User: The target is a polymerase nucleotidyl transferase domain-containing protein from the TACK group, with this sequence: MEDAEIIRRRLRAREEAIRRVRSFAESLRGRYAVVLVGSYARGDFNVWSDVDVVVVGDFAGNPLERLKGIDAPPGFEIIPLTPAELVERALKRDPLALEVLSTGVVVRDDFGLVERLKALGFRR

The starting nanobody, numbered sequentially along its chain, is: EVQLVESGGGLVQPGGSLRLSCAASGRTDGIYKVGWYRQAPGKGRELVAGINLIVGFTGYADSVKGRFTISRDNAKNTLYLQMNSLRPEDTAVYYCAFRASVFDNGIRYTVTYWGQGTLVTVSS

Predicted structure:
Amino acid sequence: MEDAEIIRRRLRAREEAIRRVRSFAESLRGRYAVVLVGSYARGDFNVWSDVDVVVVGDFAGNPLERLKGIDAPPGFEIIPLTPAELVERALKRDPLALEVLSTGVVVRDDFGLVERLKALGFRR
Amino acid sequence: EVQLVESGGGLVQPGGSLRLSCAASGRTDGIYKVGWYRQAPGKGRELVAGINLIVGFTGYADSVKGRFTISRDNAKNTLYLQMNSLRPEDTAVYYCAFRASVFDNGIRYTVTYWGQGTLVTVSS
Repeated sequence: MEDAEIIRRRLRAREEAIRRVRSFAESLRGRYAVVLVGSYARGDFNVWSDVDVVVVGDFAGNPLERLKGIDAPPGFEIIPLTPAELVERALKRDPLALEVLSTGVVVRDDFGLVERLKALGFRR
Repeated sequence: EVQLVESGGGLVQPGGSLRLSCAASGRTDGIYKVGWYRQAPGKGRELVAGINLIVGFTGYADSVKGRFTISRDNAKNTLYLQMNSLRPEDTAVYYCAFRASVFDNGIRYTVTYWGQGTLVTVSS
């Protein structure tokens, strides 16, 4: 049935997004956590959706300066946070942090922070 | 930089077919999404069909699903839209669009390149 094929193609596309985020995460030198968020993580993406990725690292400077050190693949939207910023957003129930802790797909977590925050019940 | 030239538009009777072409030239590295949009008089531009080259996903607007087929020929840097079973409501200017990841001033960002458009009129 056409519906079954559409579902399989969507699952394959989501799996490919995860694979590419994992490959990107493995390429990062240093200490990072990397979480796929947004429509690919939720599964409600369309053909024009970008791959949204939260990168947690020991960054200095503002978000634009942080991006200069990250060579992301085409089609990635990088959201660079420090560990403190992720914690602060989680405490404030910020939508982005809640996505990281709920539907987010964690592909790397050198801090153990994302898993600890999930275990403490900040998911919603 | 990418230049896009559409062709293949014209006047066709309801139920007819047309094949649109979009020839791309210039620097095509970094292209990660390609697609066709259309704009009917007095309406906004809408996505008709697209290919996400990162995750290998092809999507269609519900209004054209089953009637239109997007395809590309990498050897010729050409994107196609096969339009079958055309209806008067398909009348619009059709644009091809290529989205690229561009590195500038130490920051990677996205740019969308548009063609000039080709008019499709479906009328008795």

Reply: Every structure and outcome here reflects a computer prediction of the interface, not a laboratory measurement.

User: The first candidate has serine in place of Val34, a CDR1 residue that grazes the target's Trp48. What happens?

Reply: Computed binding goes up, so this becomes the parent for further edits. Serine still only grazes Trp48, while the binder's Asn52 gains contact with the target's Val47 and its Ile54 stops resting against the target's Arg20. The benefit may be indirect, through a small shift in the loops.

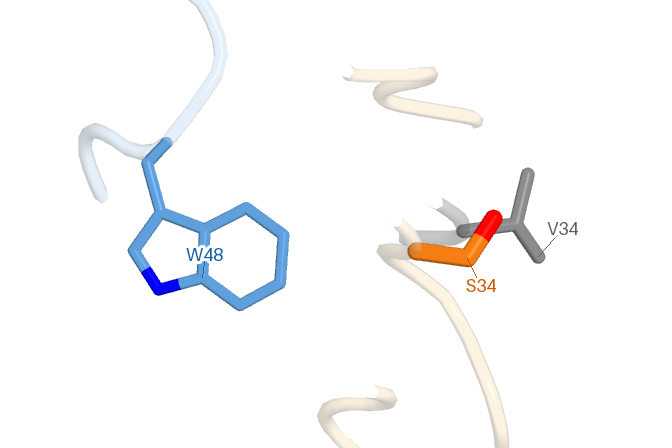
Serine in place of Val34 near the target's Trp48, with the old side chain gray, the new one orange and target residues blue. Here and below, any dashes link polar atoms that lie close in one sampled model; the text counts only contacts that most of the models share.

User: What about valine in place of Ile54? This CDR2 residue touches the target's Pro74, and its backbone hydrogen-bonds to the target's Arg20.

Reply: It comes out ahead in the prediction and is carried forward. The hydrogen bond stays and the Pro74 contact goes. Perhaps the shorter branched side chain fits more easily.

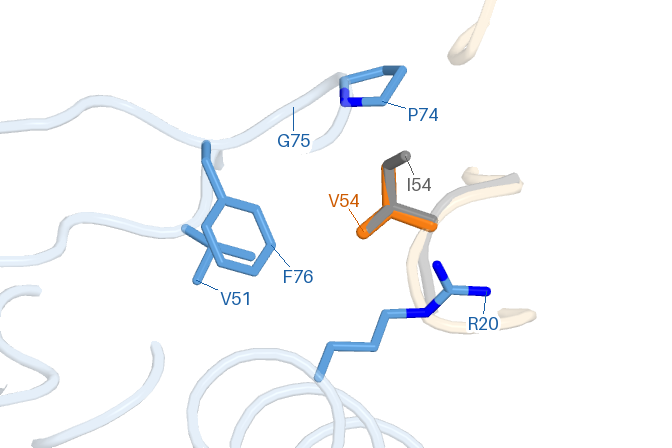
Valine in place of Ile54, with the target's Arg20 and Pro74.

User: And isoleucine in place of Gly59, which lies in CDR2 and brushes the target's Val47?

Reply: Predicted affinity decreases sharply, and the binder has no dependable placement. There is probably too little room for a branched side chain. The parent stays.

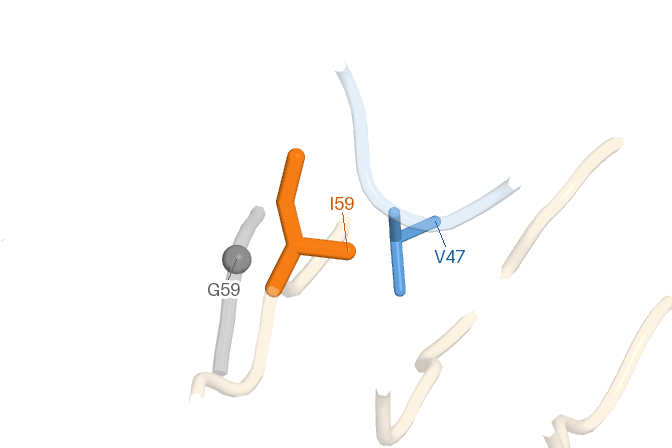
Isoleucine in place of Gly59, beside the target's Val47.

User: Tyr32 in CDR1 hydrogen-bonds to the target's Asp50 and lies against its Pro74 and Gly75. How does arginine in place of Tyr32 fare?

Reply: It falls far behind in the prediction and is dropped. Arginine keeps only the Pro74 contact and forms no salt bridge with Asp50, though the binder's Lys33 gains a hydrogen bond to the target's Ser49 backbone. Tyrosine likely suits this spot because its ring covers the loop while its hydroxyl reaches the acid.

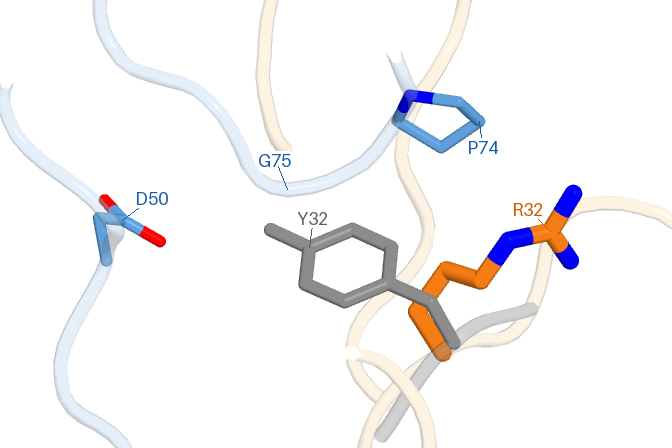
Arginine in place of Tyr32, with the target's Asp50, Pro74 and Gly75.

User: Suppose CDR2 takes serine in place of Val54, tryptophan in place of Val55 and valine in place of Phe57. On the target, Val54 bonds to Arg20; Val55 nestles against Ala13, Glu16, Ala17 and Tyr40; and Phe57 covers Arg9, Arg10, Ala13, Phe45 and Val47.

Reply: Computed binding goes down steeply, with no reliable arrangement of the complex, so none is kept. Tryptophan may crowd the target's helix, and valine may leave phenylalanine's broad patch uncovered, but the effects cannot be separated.

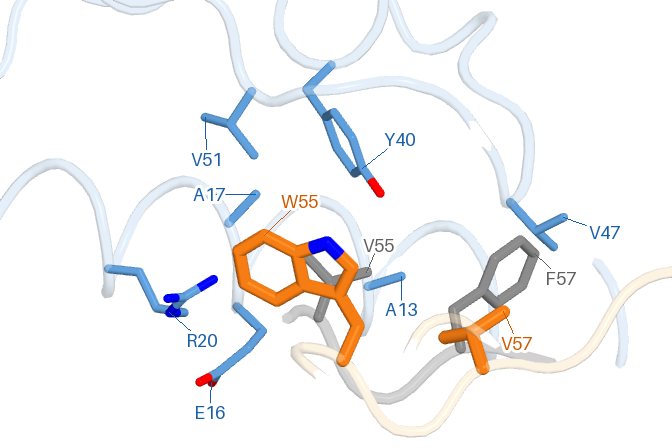
Tryptophan in place of Val55 and valine in place of Phe57, near the target's Ala13, Tyr40 and Val47.

User: How about methionine in place of Gly35, histidine in place of Gly50 and phenylalanine in place of Ile107? The glycines skim the target's Trp48 and Val47 respectively, and Ile107 in CDR3 leans on its Leu64 and Lys68.

Reply: The result is a large decrease in predicted affinity, and the parent stands. No trustworthy structure emerges. Every edit adds bulk, so crowding is plausible, though its source is unclear.

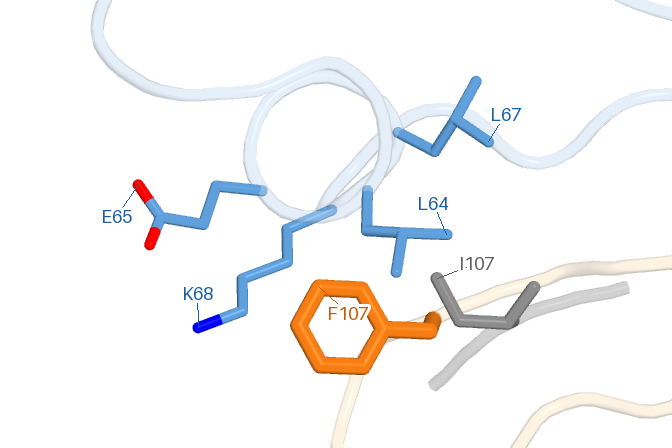
Phenylalanine in place of Ile107, near the target's Leu64 and Lys68.

User: Lys33 in CDR1 touches the target's Trp48, hydrogen-bonds to that residue's backbone and forms a salt bridge with the target's Asp50. What does alanine in place of Lys33 do?

Reply: Predicted affinity increases, giving a new parent. Alanine keeps only the nonpolar Trp48 contact. In CDR3, Arg99 now bonds to the target's Trp48 backbone, Ser101 bonds to its Gly75 backbone and Arg108 meets its Ala72. Meanwhile, Ile107 leaves the target's Leu64 and Lys68, and Arg108 loses a salt bridge to its Asp71. Removing the long, charged lysine may let CDR3 settle more favorably.

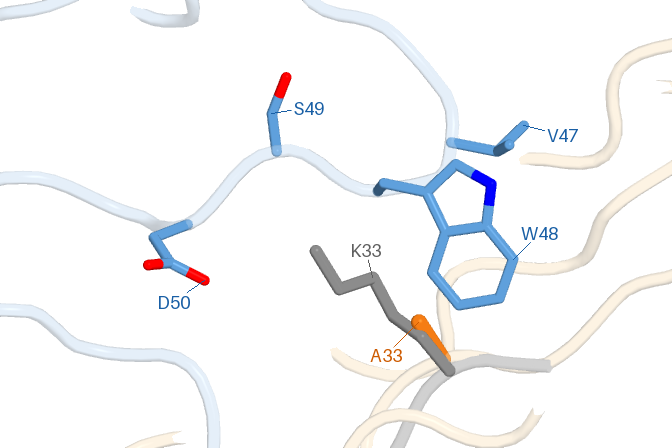
Alanine in place of Lys33, with the target's Trp48 and Asp50.

User: Consider glutamate in place of Gly30, phenylalanine in place of Gly35 and leucine in place of Val55. The glycines lightly touch the target's Pro74 and Trp48 respectively, and Val55 sits against its Ala13, Glu16, Ala17 and Tyr40.

Reply: This candidate comes out far behind in the prediction and is set aside. Glutamate finds no lasting partner, leucine loses Ala13, and phenylalanine presses on the target's Val47 and Trp48. Despite new salt bridges from CDR3, the binder's Ala33 and Ala97 lose Trp48, and its Asn52 loses a bond to the target's Ser49 backbone. The added bulk may displace that target loop, but no single edit can be blamed.

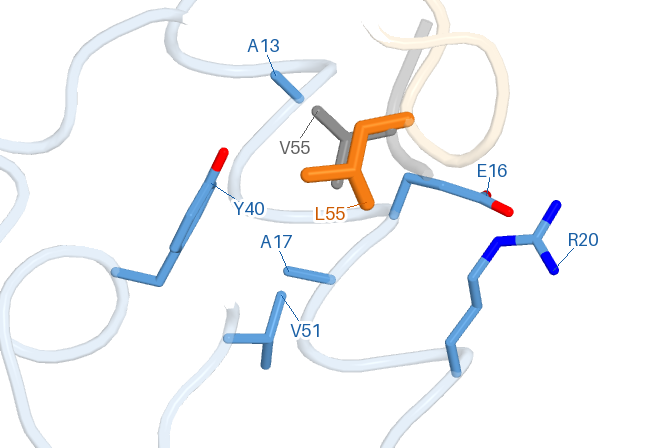
Leucine in place of Val55, with the target's Ala13, Glu16, Ala17 and Tyr40.

User: What of glutamate in place of Gly30, serine in place of Ala33 and lysine in place of Gly50? Ala33 rests on the target's Trp48, and the glycines brush its Pro74 and Val47 respectively.

Reply: Computed binding goes down heavily, leaving the parent unchanged. The binder's position becomes uncertain. A long, charged lysine beside Val47 is one suspect, though the other edits could contribute.

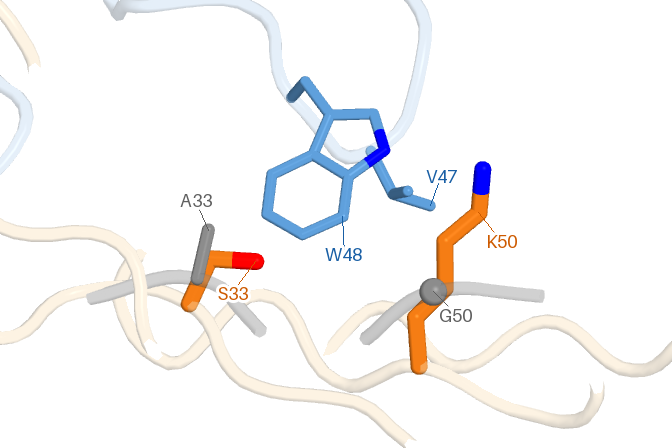
Lysine in place of Gly50 and serine in place of Ala33, near the target's Val47 and Trp48.

User: Phe103 in CDR3 has no consistent contact with the target. Does tyrosine in place of Phe103 matter?

Reply: Predicted affinity is essentially unchanged, and the parent stays. The tyrosine hydrogen-bonds to the target's Ala72 backbone, but such a bond may merely replace one with water.

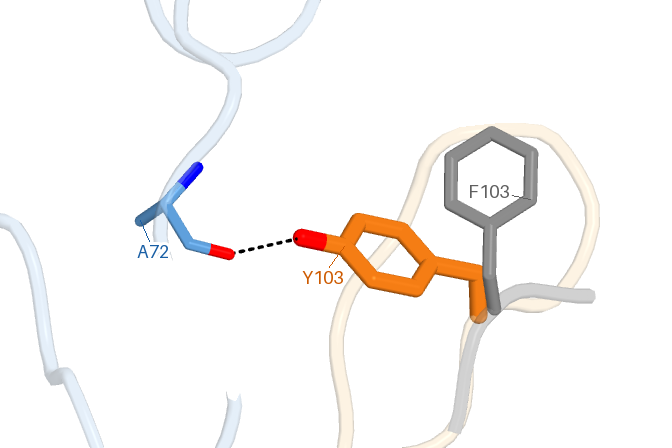
Tyrosine in place of Phe103, with the target's Ala72.

User: And threonine in place of Leu53, a CDR2 residue without a regular partner on the target?

Reply: The prediction puts it level with the parent, so it is not adopted. Threonine only skims the target's Arg20, probably too lightly to matter.

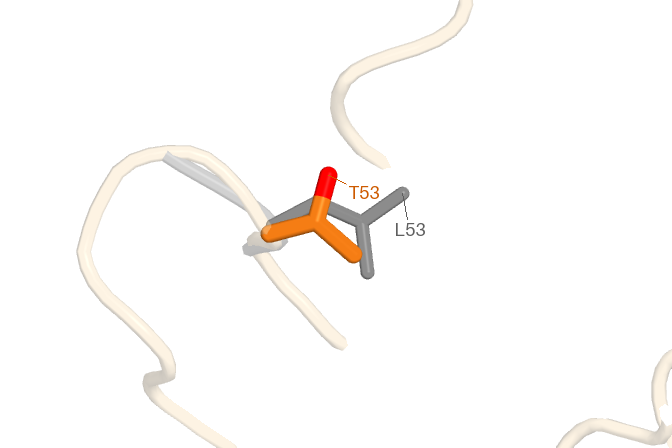
Threonine in place of Leu53, with no target residue close enough to show.

User: Arg108 in CDR3 touches the target's Ala72 and hydrogen-bonds to its backbone at Ala72, Pro73 and Phe76. What follows from histidine in place of Arg108?

Reply: Computed binding goes down, and arginine stays. Histidine loses those bonds and just brushes the target's Ile70 and Ala72, although the binder's Ile107 regains the target's Leu64. Histidine likely lacks arginine's reach and its spread of hydrogen-bond donors.

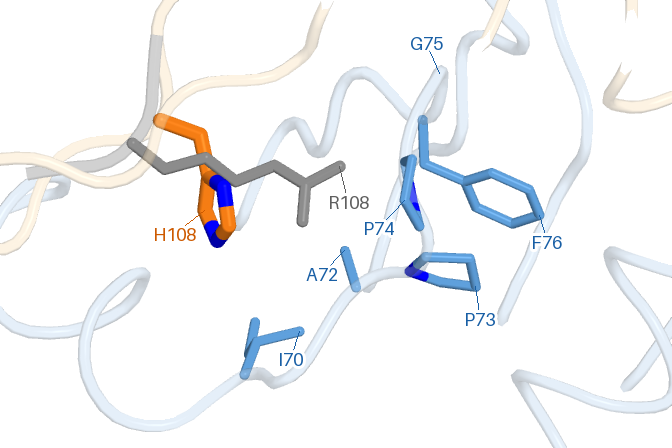
Histidine in place of Arg108, with the target's Ile70, Ala72, Pro73 and Phe76.

User: What about tryptophan in place of Phe98, a CDR3 residue in faint contact with the target's Trp48?

Reply: Computed binding holds about steady, so the parent does too. The larger ring makes no persistent target contact, suggesting that this side chain contributes little to the interface.

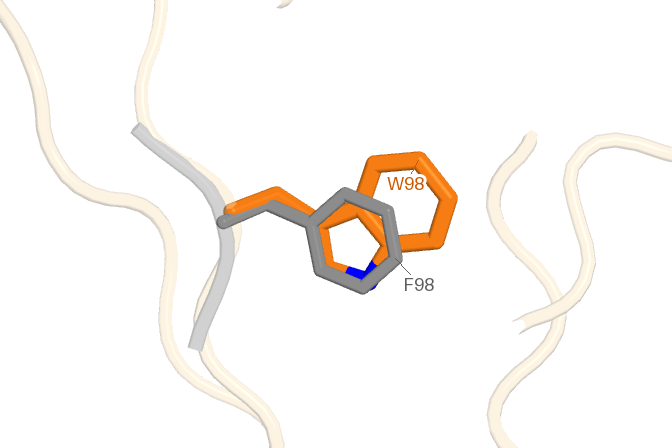
Tryptophan in place of Phe98, with no target residue near enough to draw.

User: And threonine in place of Val102, which is in CDR3 and has no stable hold on the target?

Reply: Predicted affinity hardly moves, and the edit is not kept. Threonine has a similar shape and likewise engages nothing consistently.

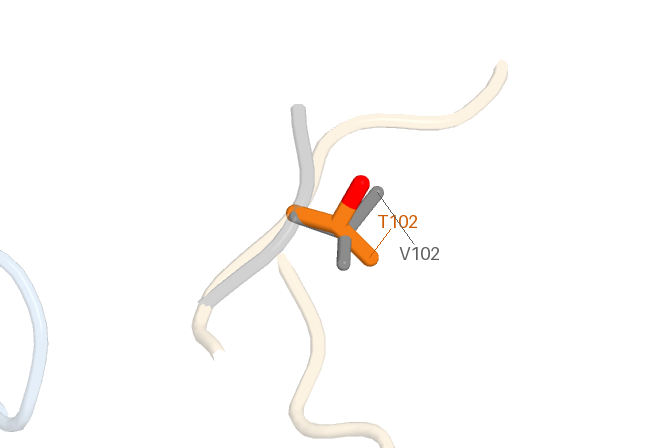
Threonine in place of Val102, with no target residue in range.

User: How does glutamate in place of Gly50 do alone? That CDR2 glycine grazes the target's Val47.

Reply: Predicted affinity decreases greatly, so glycine remains. Glutamate pushes against Val47, and the binder's Asn52 loses its bond to the target's Ser49 backbone. The candidates with histidine or lysine here also fall far behind, so lack of space seems likelier than a problem with one particular charge.

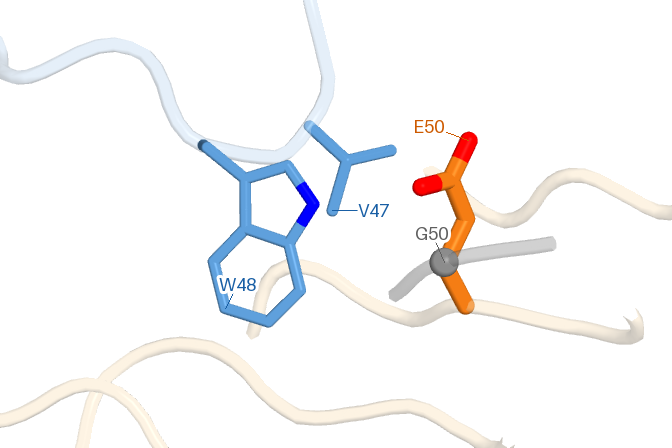
Glutamate in place of Gly50, beside the target's Val47 and Trp48.

User: Take tryptophan in place of Leu53, tyrosine in place of Phe103 and glycine in place of Asn105. None of the old residues touches the target consistently.

Reply: Together they come out ahead in the prediction and form the new parent. Their own contacts are light: tryptophan with the target's Arg20, tyrosine with its Ala72 and Pro73, and glycine with its Leu64 and Lys68. The binder's Val54, Phe57 and Ile107 gain contact with the target's Arg20, Asn46 and Leu64 respectively, while Ala97 leaves the target's Trp48 and Arg108 leaves its Ala72. The loops may be reseating. Tyrosine alone makes no real difference, so the gain seems to need at least one of the other edits.

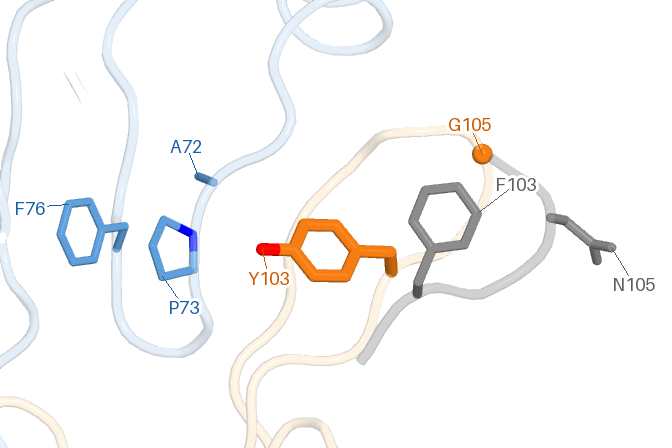
Tyrosine in place of Phe103 and glycine in place of Asn105, with the target's Ala72, Pro73 and Phe76.

User: What about glutamate in place of Asp29, histidine in place of Asn52 and lysine in place of Arg108? On the target, Asp29 brushes Pro74. Asn52 touches Val47 and hydrogen-bonds to Tyr40 and the Val47 and Ser49 backbone. Arg108 now forms salt bridges with Asp50 and Glu77, lies along Gly75 and Phe76, and bonds to the Phe76 backbone.

Reply: That candidate comes out behind in the prediction and is discarded. Glutamate has no firm contact, histidine loses the hydrogen bonds to Tyr40 and Val47, and lysine keeps only the Phe76 bond. The binder's Ala97 regains the target's Trp48. The thinner polar network probably explains the decline, though each edit's share is unknown.

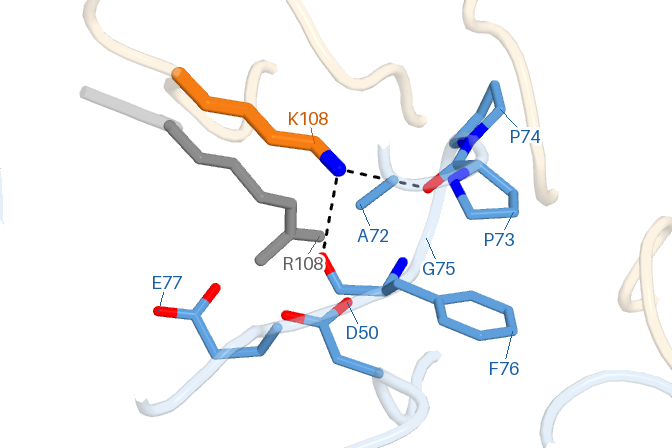
Lysine in place of Arg108, with the target's Asp50, Phe76 and Glu77.

User: And phenylalanine in place of Val55, which sits against the target's Ala13, Glu16, Ala17 and Tyr40?

Reply: Computed binding goes down markedly, and valine stays. The ring keeps those neighbors and adds the target's Arg20 and Val51, and the binder's Arg108 gains backbone bonds at the target's Ala72 and Pro73. However, the binder's Asn52 loses its bonds to the target's Tyr40 and Ser49, and Phe57 loses the target's Arg10. The ring probably wedges CDR2 out of position, which also fits the candidates carrying leucine or tryptophan here.

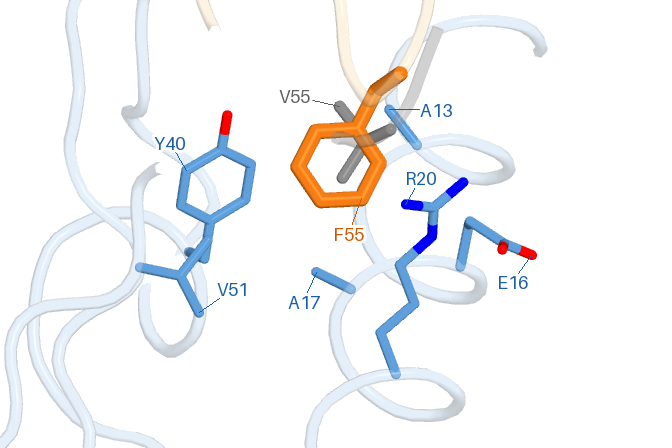
Phenylalanine in place of Val55, with the target's Ala13, Glu16, Ala17, Arg20, Tyr40 and Val51.

User: Which design is best overall, and what does this target want from a binder?

Reply: The best carries Ala33, Ser34, Trp53, Val54, Tyr103 and Gly105. It comes out far ahead of the start in the prediction, with a confidently modelled interface.

Its sequence is: EVQLVESGGGLVQPGGSLRLSCAASGRTDGIYASGWYRQAPGKGRELVAGINWVVGFTGYADSVKGRFTISRDNAKNTLYLQMNSLRPEDTAVYYCAFRASVYDGGIRYTVTYWGQGTLVTVSS

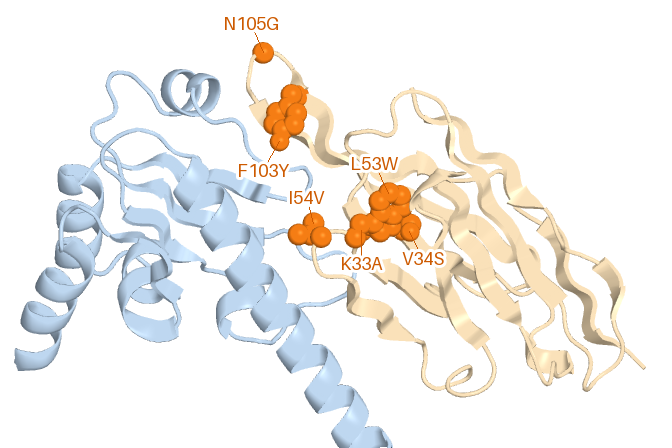
The whole final complex, with the target pale blue, the binder pale orange and side chains that differ from the start as orange spheres.

The predictions favor a close fit around the target's Val47 and Trp48. The binder's small Ala33, aromatic framework residue Tyr37 and long Arg99 meet Trp48, while glycines at 50 and 59, and possibly 35, appear to leave necessary room.

In CDR2, they favor compact valines at 54 and 55 against the target's helix, with Asn52 hydrogen-bonding to the target's Tyr40 and loop backbone. Phe57 spreads its ring from the target's Arg10 to its Val47, and Thr58 bonds to the target's Arg9, although the roles of Asn52, Phe57 and Thr58 are never tested singly.

Around the target's Pro74 and Gly75, they favor tyrosine at binder position 32 and arginine at 108, both reaching the target's Asp50, with Arg108 also pairing with its Glu77. The binder's Ser101 and Ile107 add contacts nearby.

The things to avoid are extra bulk at binder positions 50, 55 and 59, and replacing Tyr32 or Arg108. More contacts alone do not mean higher predicted affinity: here the models often favor the smaller side chain, apparently because it lets its neighbors fit.